The target is a Rieske domain-containing protein from Euryarchaeota.

Target sequence: MSFVEVAKMDEVPEGSMKHVEEGDTEILLVNVEGKIYAVSDRCGHMNARLSMGRLQGTTVICPLHASQFDVTTGKNIKEPVLTSIPGEEKVPALKKYSERLEKIIAPVKTYDLPTFQVKIEGENILVNIH

Starting nanobody (both chains are numbered sequentially): QVQLVESGGGSVQAGGSLRLSCAASGNDLFISYAGWFRQAPGKEREGVAALEVAFGSTYYADSVKGRFTVSLDNAKNTVYLQMNSLKPEDTALYYCAAQVIVRDPVTGDWGPYGYWGQGTQVTVSA

Folding the sequences together gives this model.
């Protein structure tokens, strides 16, 4: 198992999130009170990019259905909220999505995020993806 | 309370351009979906363009493809509709609608809610 440099400390200021990639692995780096955490950047519900959502303390809020994850543990702490989108009946792609959500997607379980070990060497943020 | 505020409507000659804006006002919120809709006199409201944030997907009605562009300034919670090569047939009241993920200030929980703007008039003269 090996650590790989994925970012510099000054690229992830306190209270911020950063998307990084190593190979095919998409990683969300999060700085909480000076400590760097690393979790999957793919939401455990529908693989939405968590980096496009918001961070509140140690909680990341997914931009798709507002599922919430504790970035320090990867745990899903709030389930997704599935709701219709205003005007979806007038946009065929959104209407089709809502119909599929109701029949196929709603039973999909939300899983905890994979977490990754983080090591800081000087200004470098290293992650072990294995 | 969350409100969607549209602006940028007006009158323009055919071939001209306009840019509509739709800002989600409030604290502790962000947009997950947004769309532009329009209603001409005597017609049903129709979808014009939409943007889904989580995957960056955009959708356009066939009548506006190549002429209109929807975009989002995520930091400002503002959705835009750039309308180029306008035609008299584009004359309508344009509405913004969005699903906004909002923090409940009492419970601290986040959840999605749907909102509509009041509409902004676009008039394209021949």
């Amino acid at each position: 198992m090996s650590f790989v440099e994925v970012a510099k400390m000054d690229e992830v200021p306190e209270g911020s999130m950063k998307h990084v990639e190593e190979g095919d692995t998409e990683i969300l780096l999060v700085n909480v009170e000076g400590k760097i955490y690393a979790v999957s950047d793919r939401c455990g519900h529908m693989n939405a990019r968590l980096s496009m959502g918001r961070l509140q303390g140690t909680t990341v809020i997914c931009p798709l259905h507002a599922s919430q994850f504790d970035v320090t543990t990867g745990k899903n702490i709030k389930e997704p909220v599935l709701t219709s989108i205003p005007g979806e009946e007038k946009v065929p792609a959104l209407k089709k999505y809502s119909e599929r959500l109701e029949k196929i997607i709603a039973p999909v379980k939300t899983y905890d995020l994979p977490t990754f070990q983080v090591k800081i060497e000087g200004e470098n943020i290293l992650v072990n993806i294995h | 309370q969350v409100q969607l505020v549209e602006s940028g409507g007006g009158s323009v000659q055919a071939g001209g351009s306009l840019r509509l804006s739709c800002a989600a006002s409030g604290n502790d919120l962000f947009i997950s979906y947004a769309g532009w809709f329009r209603q001409a006199p005597g017609k049903e409201r129709e979808g014009v363009a939409a943007l889904e944030v989580a995957f960056g997907s955009t959708y356009y009605a066939d009548s506006v493809k190549g002429r209109f562009t929807v975009s989002l300034d995520n930091a400002k919670n503002t959705v835009y509709l750039q309308m180029n090569s306008l035609k008299p047939e584009d004359t309508a009241l344009y509405y913004c609608a969005a699903q906004v993920i909002v923090r409940d200030p009492v419970t601290g929980d986040w959840g999605p809610y749907g909102y509509w703007g009041q509409g902004t008039q676009v008039t394209v003269s021949a």

All structures and outcomes here are computed, so every statement about binding is a prediction, not a measurement.

With the starting nanobody as the template, what does I101L+W110Y in CDR3 do?

Result: Predicted affinity falls. In the template, binder I101 rests against target P63 and A66, while binder W110 hydrogen-bonds to target Q56 and packs against Q56, I61 and Q68. The mutant cannot be placed reliably on the target, and the two substitutions' effects cannot be separated here.

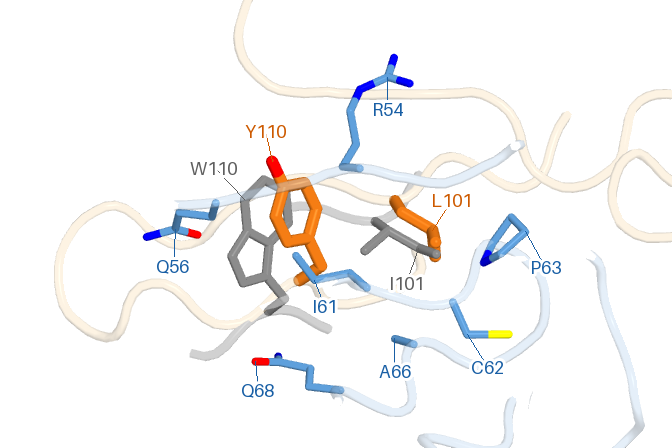
I101L+W110Y near target Q56, I61, P63, A66 and Q68, with old side chains in gray, new ones in orange and target residues in blue. Dashes in these pictures mark polar contacts in a single prediction; the description keeps to bonds found in a majority of the models.

How does E52F in CDR2 compare with the template?

Result: Predicted affinity is about the same. The glutamate only grazes target L64, whereas the phenylalanine meets the helical target residues A93 and L94. Binder F30 and Q99 also gain contacts, but binder W110 stops packing against target Q56, so gains and losses may cancel. The substitution is not kept.

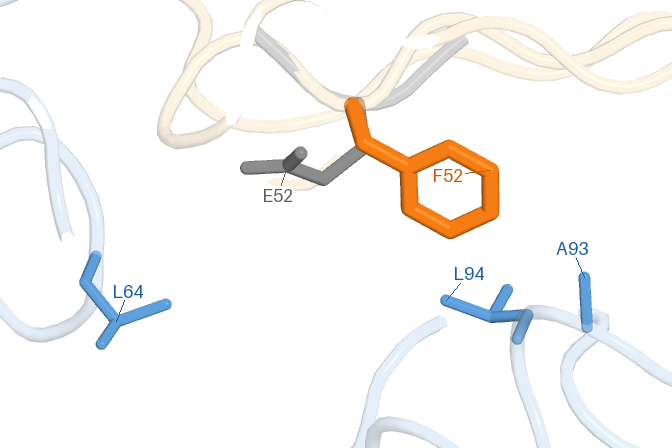
E52F with target L64, A93 and L94.

What happens when G111E puts an acid in CDR3?

Result: Predicted affinity rises, and this mutant becomes the template. The glycine lightly touches target A66, and the glutamate lightly touches target K78 and V81. A negative charge near that lysine may be favorable, but no salt bridge from E111 appears, so the contacts alone do not explain the gain.

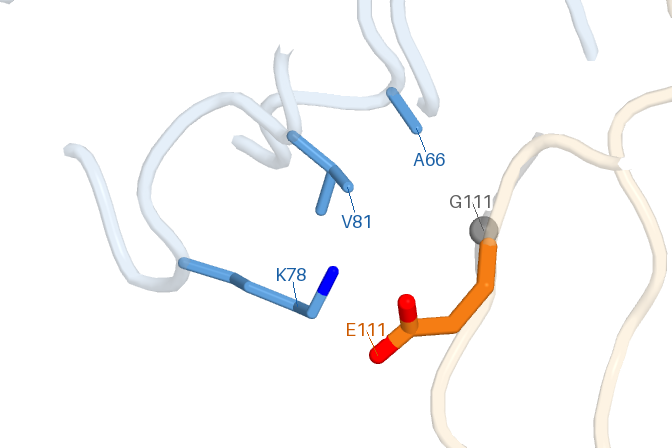
G111E with target A66, K78 and V81.

What is the effect of Y33G in CDR1?

Result: Predicted binding is much weaker. The tyrosine lies against target I85 and L94, two hydrophobic side chains well suited to an aromatic ring. Glycine leaves nothing to cover them and may also loosen the loop. No dependable binding pose emerges.

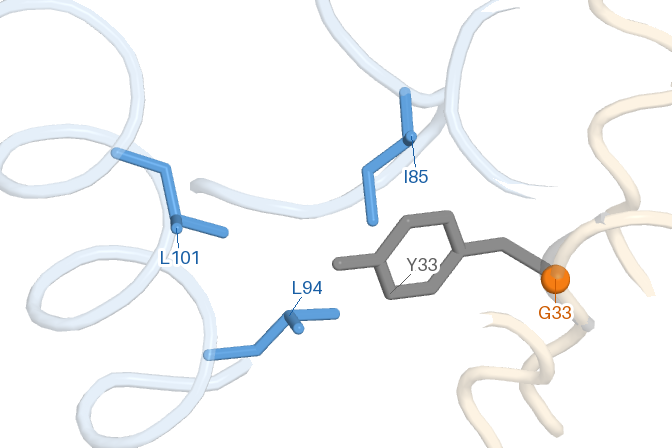
Y33G overlaid on the template's pose, with target I85, L94 and L101.

How does W110Y fare alone in CDR3?

Result: It is expected to hurt. Tyrosine preserves the hydrogen bond to target Q56 and the packing on Q56 and I61, but loses tryptophan's contact with target Q68 and its backbone hydrogen bond to target K78. The backbone bond between binder A54 and target R49 also goes. The smaller ring probably fills this site less well.

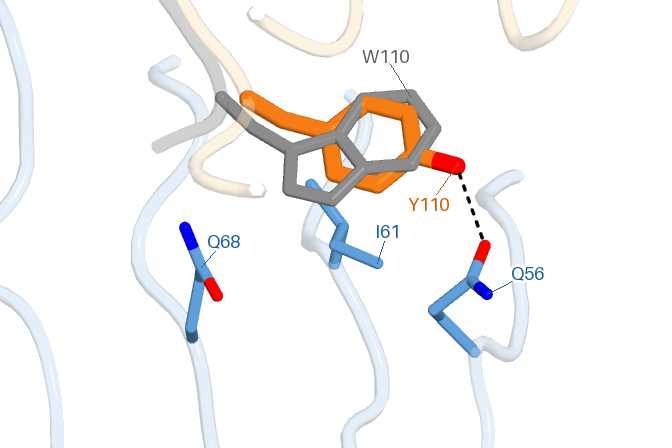
W110Y with target Q56, I61 and Q68.

What follows from F30D+A97M, in CDR1 and CDR3?

Result: Predicted affinity falls sharply, and the model settles on no trustworthy pose. Binder F30 covers target G53, R54, I61, C62 and P63, a largely nonpolar patch where an aspartate would be costly to bury. Binder A97 sits against target P86, where methionine may be too long. Either substitution could be responsible.

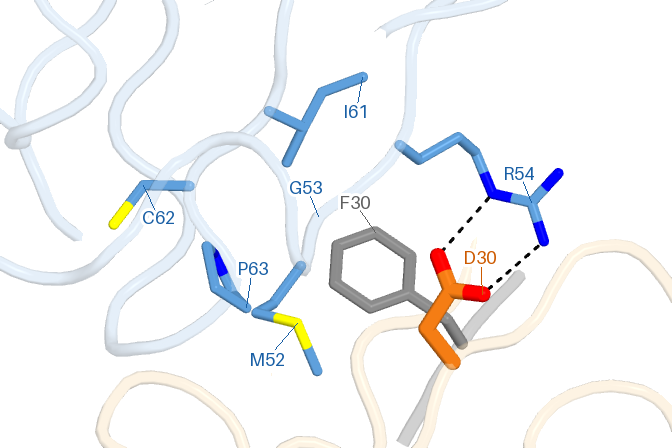
F30D with target G53, R54, I61, C62 and P63.

What does R103W do in CDR3?

Result: Predicted binding is stronger, so R103W joins G111E in the template. The arginine hydrogen-bonds to and packs against target Q56, while the tryptophan only brushes it. Binder D109, however, gains a hydrogen bond to target Q68. The benefit may therefore be indirect, coming from how the loop sits.

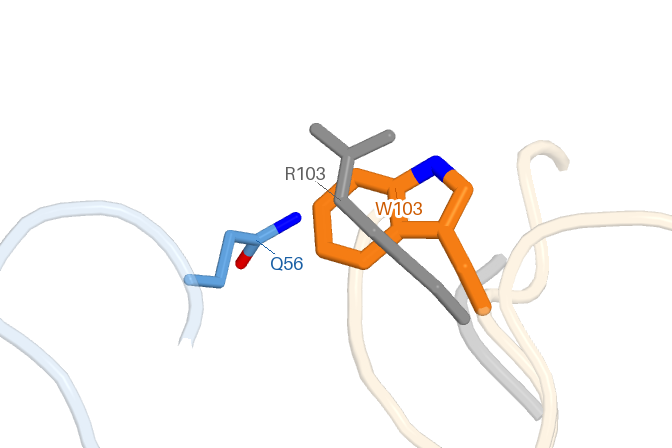
R103W with target Q56.

How does the CDR1 pair L29D+Y33G perform?

Result: Predicted affinity is lower. The backbone of binder D29 hydrogen-bonds to target R54, which the leucine hardly touched, but G33 trades the ring's packing on target I85 and L94 for glancing contacts with T83 and I85. The nanobody shifts, bringing binder E52 to target T83 while binder F37 and G47 lose target K90. The drop is milder than with Y33G alone, though the template also differs.

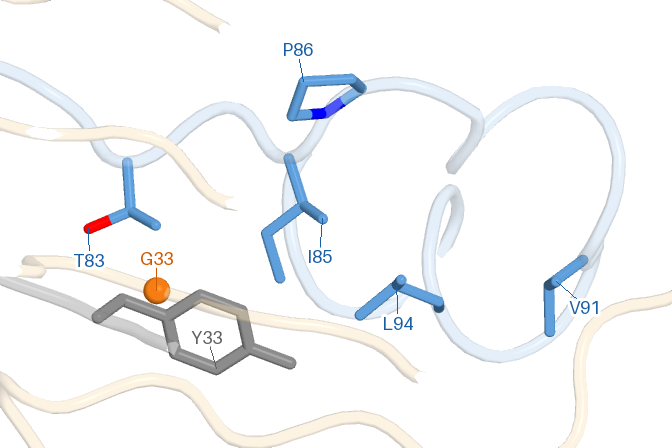
Y33G with target T83, I85, P86, V91 and L94.

What about S32L+E52F, spanning CDR1 and CDR2?

Result: Predicted affinity is far lower. Binder S32 sits at the edge of target P63, whereas the leucine reaches target V81, and position 52 moves from target L64 to Y97. In the displaced pose, binder F30 loses target G53 and P63, and binder Y33 loses target L94. New CDR3 contacts with target T59 and T83 apparently do not compensate.

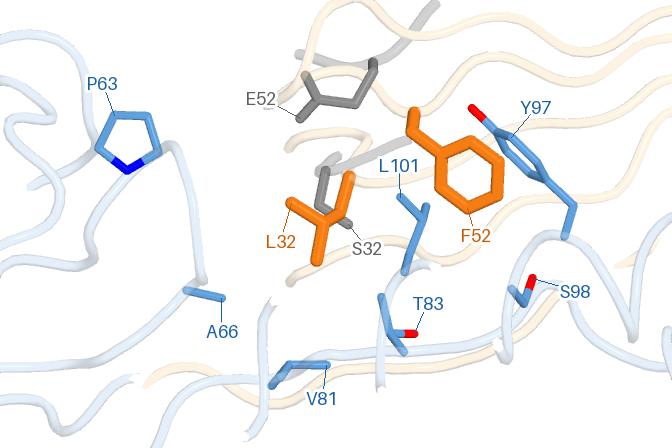
S32L+E52F with target P63, V81, T83 and Y97.

What does E52F do alone on the template carrying R103W+G111E?

Result: Predicted affinity drops steeply. Here the glutamate packs against target L64, and the phenylalanine finds no stable partner. Binder F55 also loses target N47, and binder Q99 loses its hydrogen bond to the backbone of target S84. A substitution that was neutral on the starting nanobody is costly on this template, so its effect depends on context.

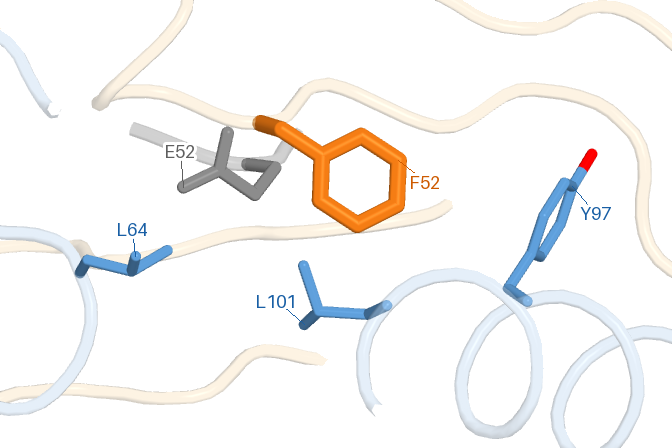
E52F with target L64, Y97 and L101.

What is the outcome of L29D alone in CDR1?

Result: Predicted binding is weaker. Both leucine and aspartate make only marginal contact with target R54, so the acid gains no salt bridge. Binder W110 loses its backbone hydrogen bond to target K78, but the local contacts offer no clear explanation.

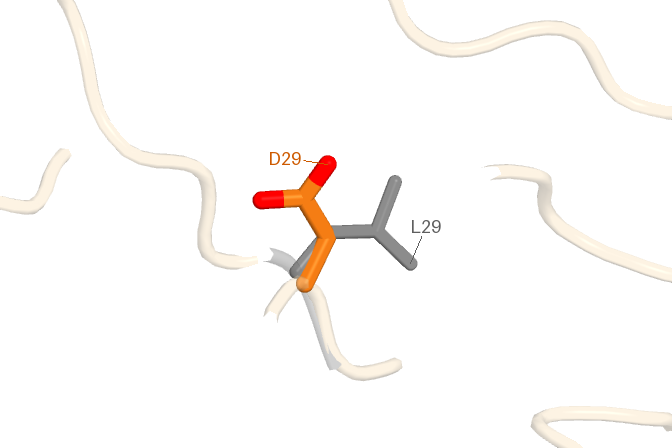
L29D, with no target residue near enough to be drawn.

How does Y33W in CDR1 affect the prediction?

Result: Predicted affinity is essentially unchanged, and the template stays. Tryptophan keeps the packing on target I85 and L94 and adds a hydrogen bond to target Y97, while binder S32 gains bonds to the backbone of target P63 and L64. Against this, binder F37 trades target G87 and K90 for L94, and binder G47 loses K90. Position 33 seems to accept either large aromatic.

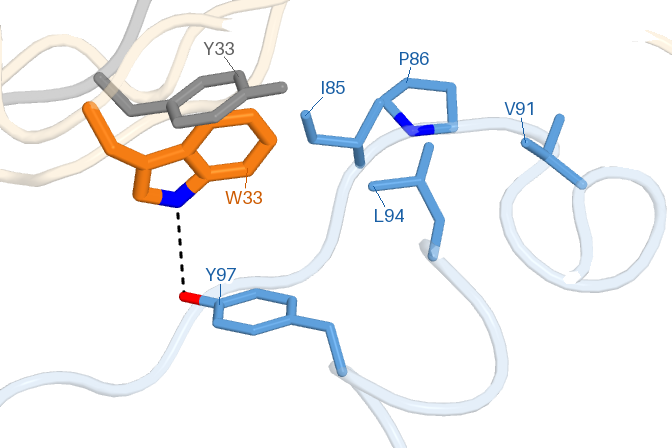
Y33W with target I85, P86, V91, L94 and Y97.

What comes of F30L+A54W, in CDR1 and CDR2?

Result: The pair is expected to hurt badly, and no reliable pose is found. Leucine offers less surface than binder F30 to target G53, R54, I61 and P63. Binder A54 is tucked among target A48, P63 and L64, with a backbone hydrogen bond to target R49, so tryptophan plausibly overcrowds that spot. Neither explanation is tested separately.

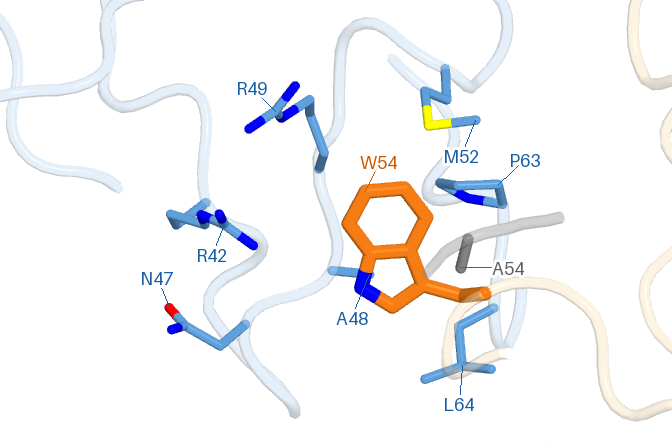
A54W with target A48, R49, P63 and L64.

How does the CDR2 pair E52F+A54G fare?

Result: Predicted affinity is higher, and both substitutions enter the template. Binder F52 leaves the glutamate's place on target L64 for a hydrophobic cluster of target I85, L94 and Y97. Binder G54 gives up alanine's packing but keeps the backbone bond to target R49. Binder S32 gains hydrogen bonds to the backbone of target P63 and L64, and binder Y33 adds target P86.

Since E52F alone does badly on the same template, A54G makes the difference when F52 is present, perhaps by letting the loop settle so that the ring reaches the cluster. A54G is not tested alone.

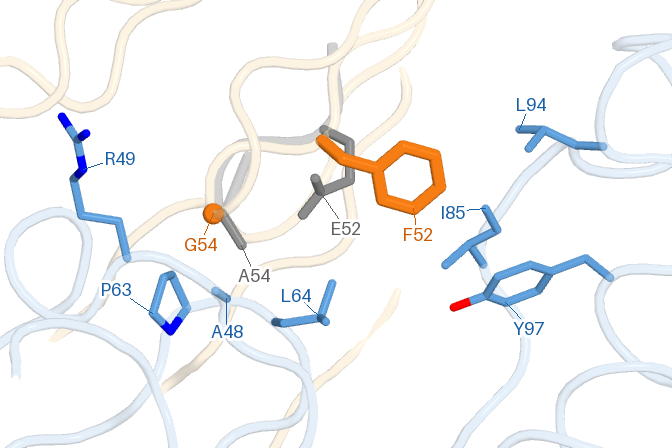
E52F+A54G with target R49, P63, L64, I85, L94 and Y97.

What does S32M do in CDR1?

Result: Predicted binding is far weaker. Methionine replaces the serine's hydrogen bonds to the backbone of target P63 and L64 with packing against target L64, H65 and A66. The nanobody moves, pulling binder F30 off target G53 and P63 and binder Y33 off target P86. As in the S32L mutant, a longer side chain seems to push its neighbors out of place.

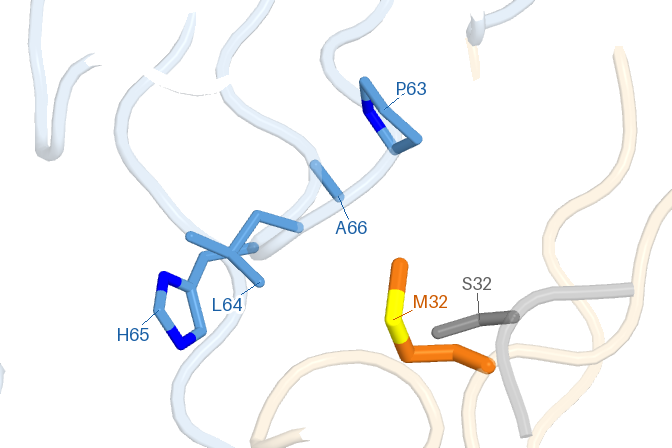
S32M with target P63, L64, H65 and A66.

And S32K, at the same position?

Result: Predicted affinity falls a long way, with no credible pose. Lysine replaces the small hydroxyl that bonds to the backbone of target P63 and L64 with a long, charged chain. Leucine, methionine and lysine all appear here in poorly scoring mutants, which suggests that size is the shared problem.

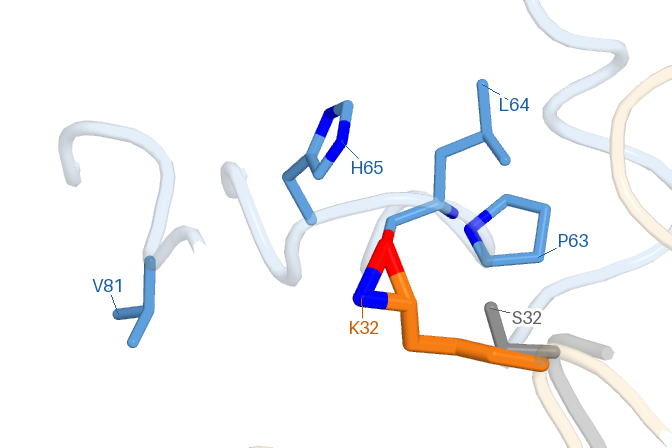
S32K with target P63, L64, H65 and V81.

What is the effect of F30W+W110L, in CDR1 and CDR3?

Result: Predicted affinity is much lower, and the mutant's position on the target is uncertain. Tryptophan may be too broad for binder F30's place on target G53, R54, I61 and P63. Leucine cannot make binder W110's side-chain hydrogen bond to target Q56 and offers less surface to Q56 and I61. The loss cannot be assigned to just one.

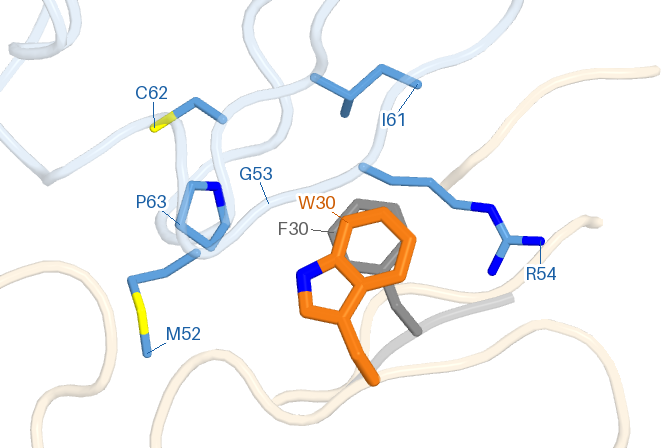
F30W with target G53, R54, I61, C62 and P63.

What happens with G54P+Y59F in CDR2?

Result: These substitutions are expected to hurt greatly. The proline keeps the backbone bond to target R49 and adds packing on target P63 and L64, while binder F59 keeps target V91 and P92 but loses A93. Binder S32 loses its bond to target L64, Y33 loses target P86, and F55 loses target M46. Proline's rigidity may undo the fit that glycine allows, although Y59F could contribute.

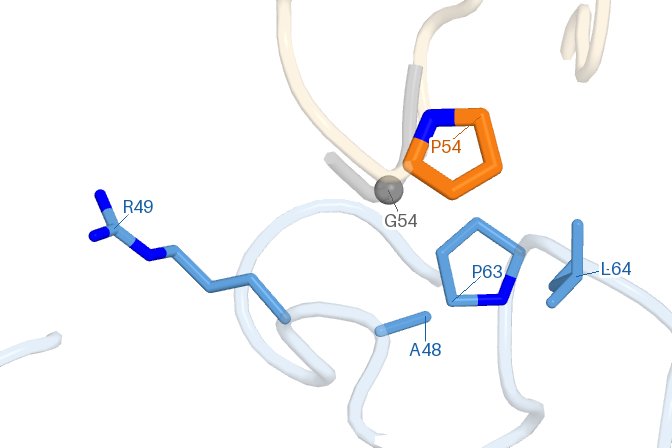
G54P with target A48, R49, P63 and L64.

The best design overall carries E52F+A54G+R103W+G111E. Its predicted binding is far stronger than the starting nanobody's, and its interface is modeled with moderate confidence.

Final sequence: QVQLVESGGGSVQAGGSLRLSCAASGNDLFISYAGWFRQAPGKEREGVAALFVGFGSTYYADSVKGRFTVSLDNAKNTVYLQMNSLKPEDTALYYCAAQVIVWDPVTGDWEPYGYWGQGTQVTVSA

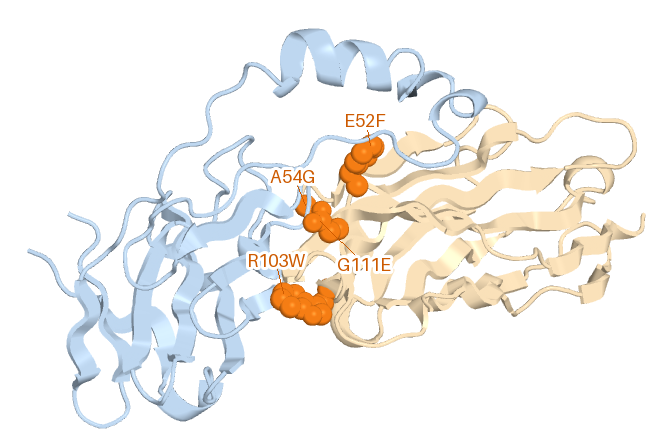
The final complex, with the target in pale blue, the binder in pale orange and side chains that differ from the start as orange spheres.

On this target, the predictions favor aromatic side chains over the nonpolar patches. Binder F30 covers target G53, R54, I61 and P63, although it is only varied alongside other substitutions. Tyrosine or tryptophan at binder position 33 covers target I85 and L94, and F52 joins it there when paired with G54. Binder W110 is preferred to tyrosine at target Q56 and I61, with W103 also against Q56.

Beside the target's P63 and L64 loop, the predictions favor small residues: binder S32 to hydrogen-bond with that backbone, and G54 to accompany F52 while bonding to target R49. Acids appear to suit the area around target K78, where binder D109 forms a salt bridge and E111 raises predicted affinity. The framework adds contacts that no mutant tests directly, with binder N74 and N77 at target R54, and F37, E44 and G47 at target K90.

The predictions argue against long side chains at binder position 32, glycine at 33, aspartate at 29 and F52 without G54. Less certainly, they also disfavor replacing F30 or putting tryptophan or proline at 54.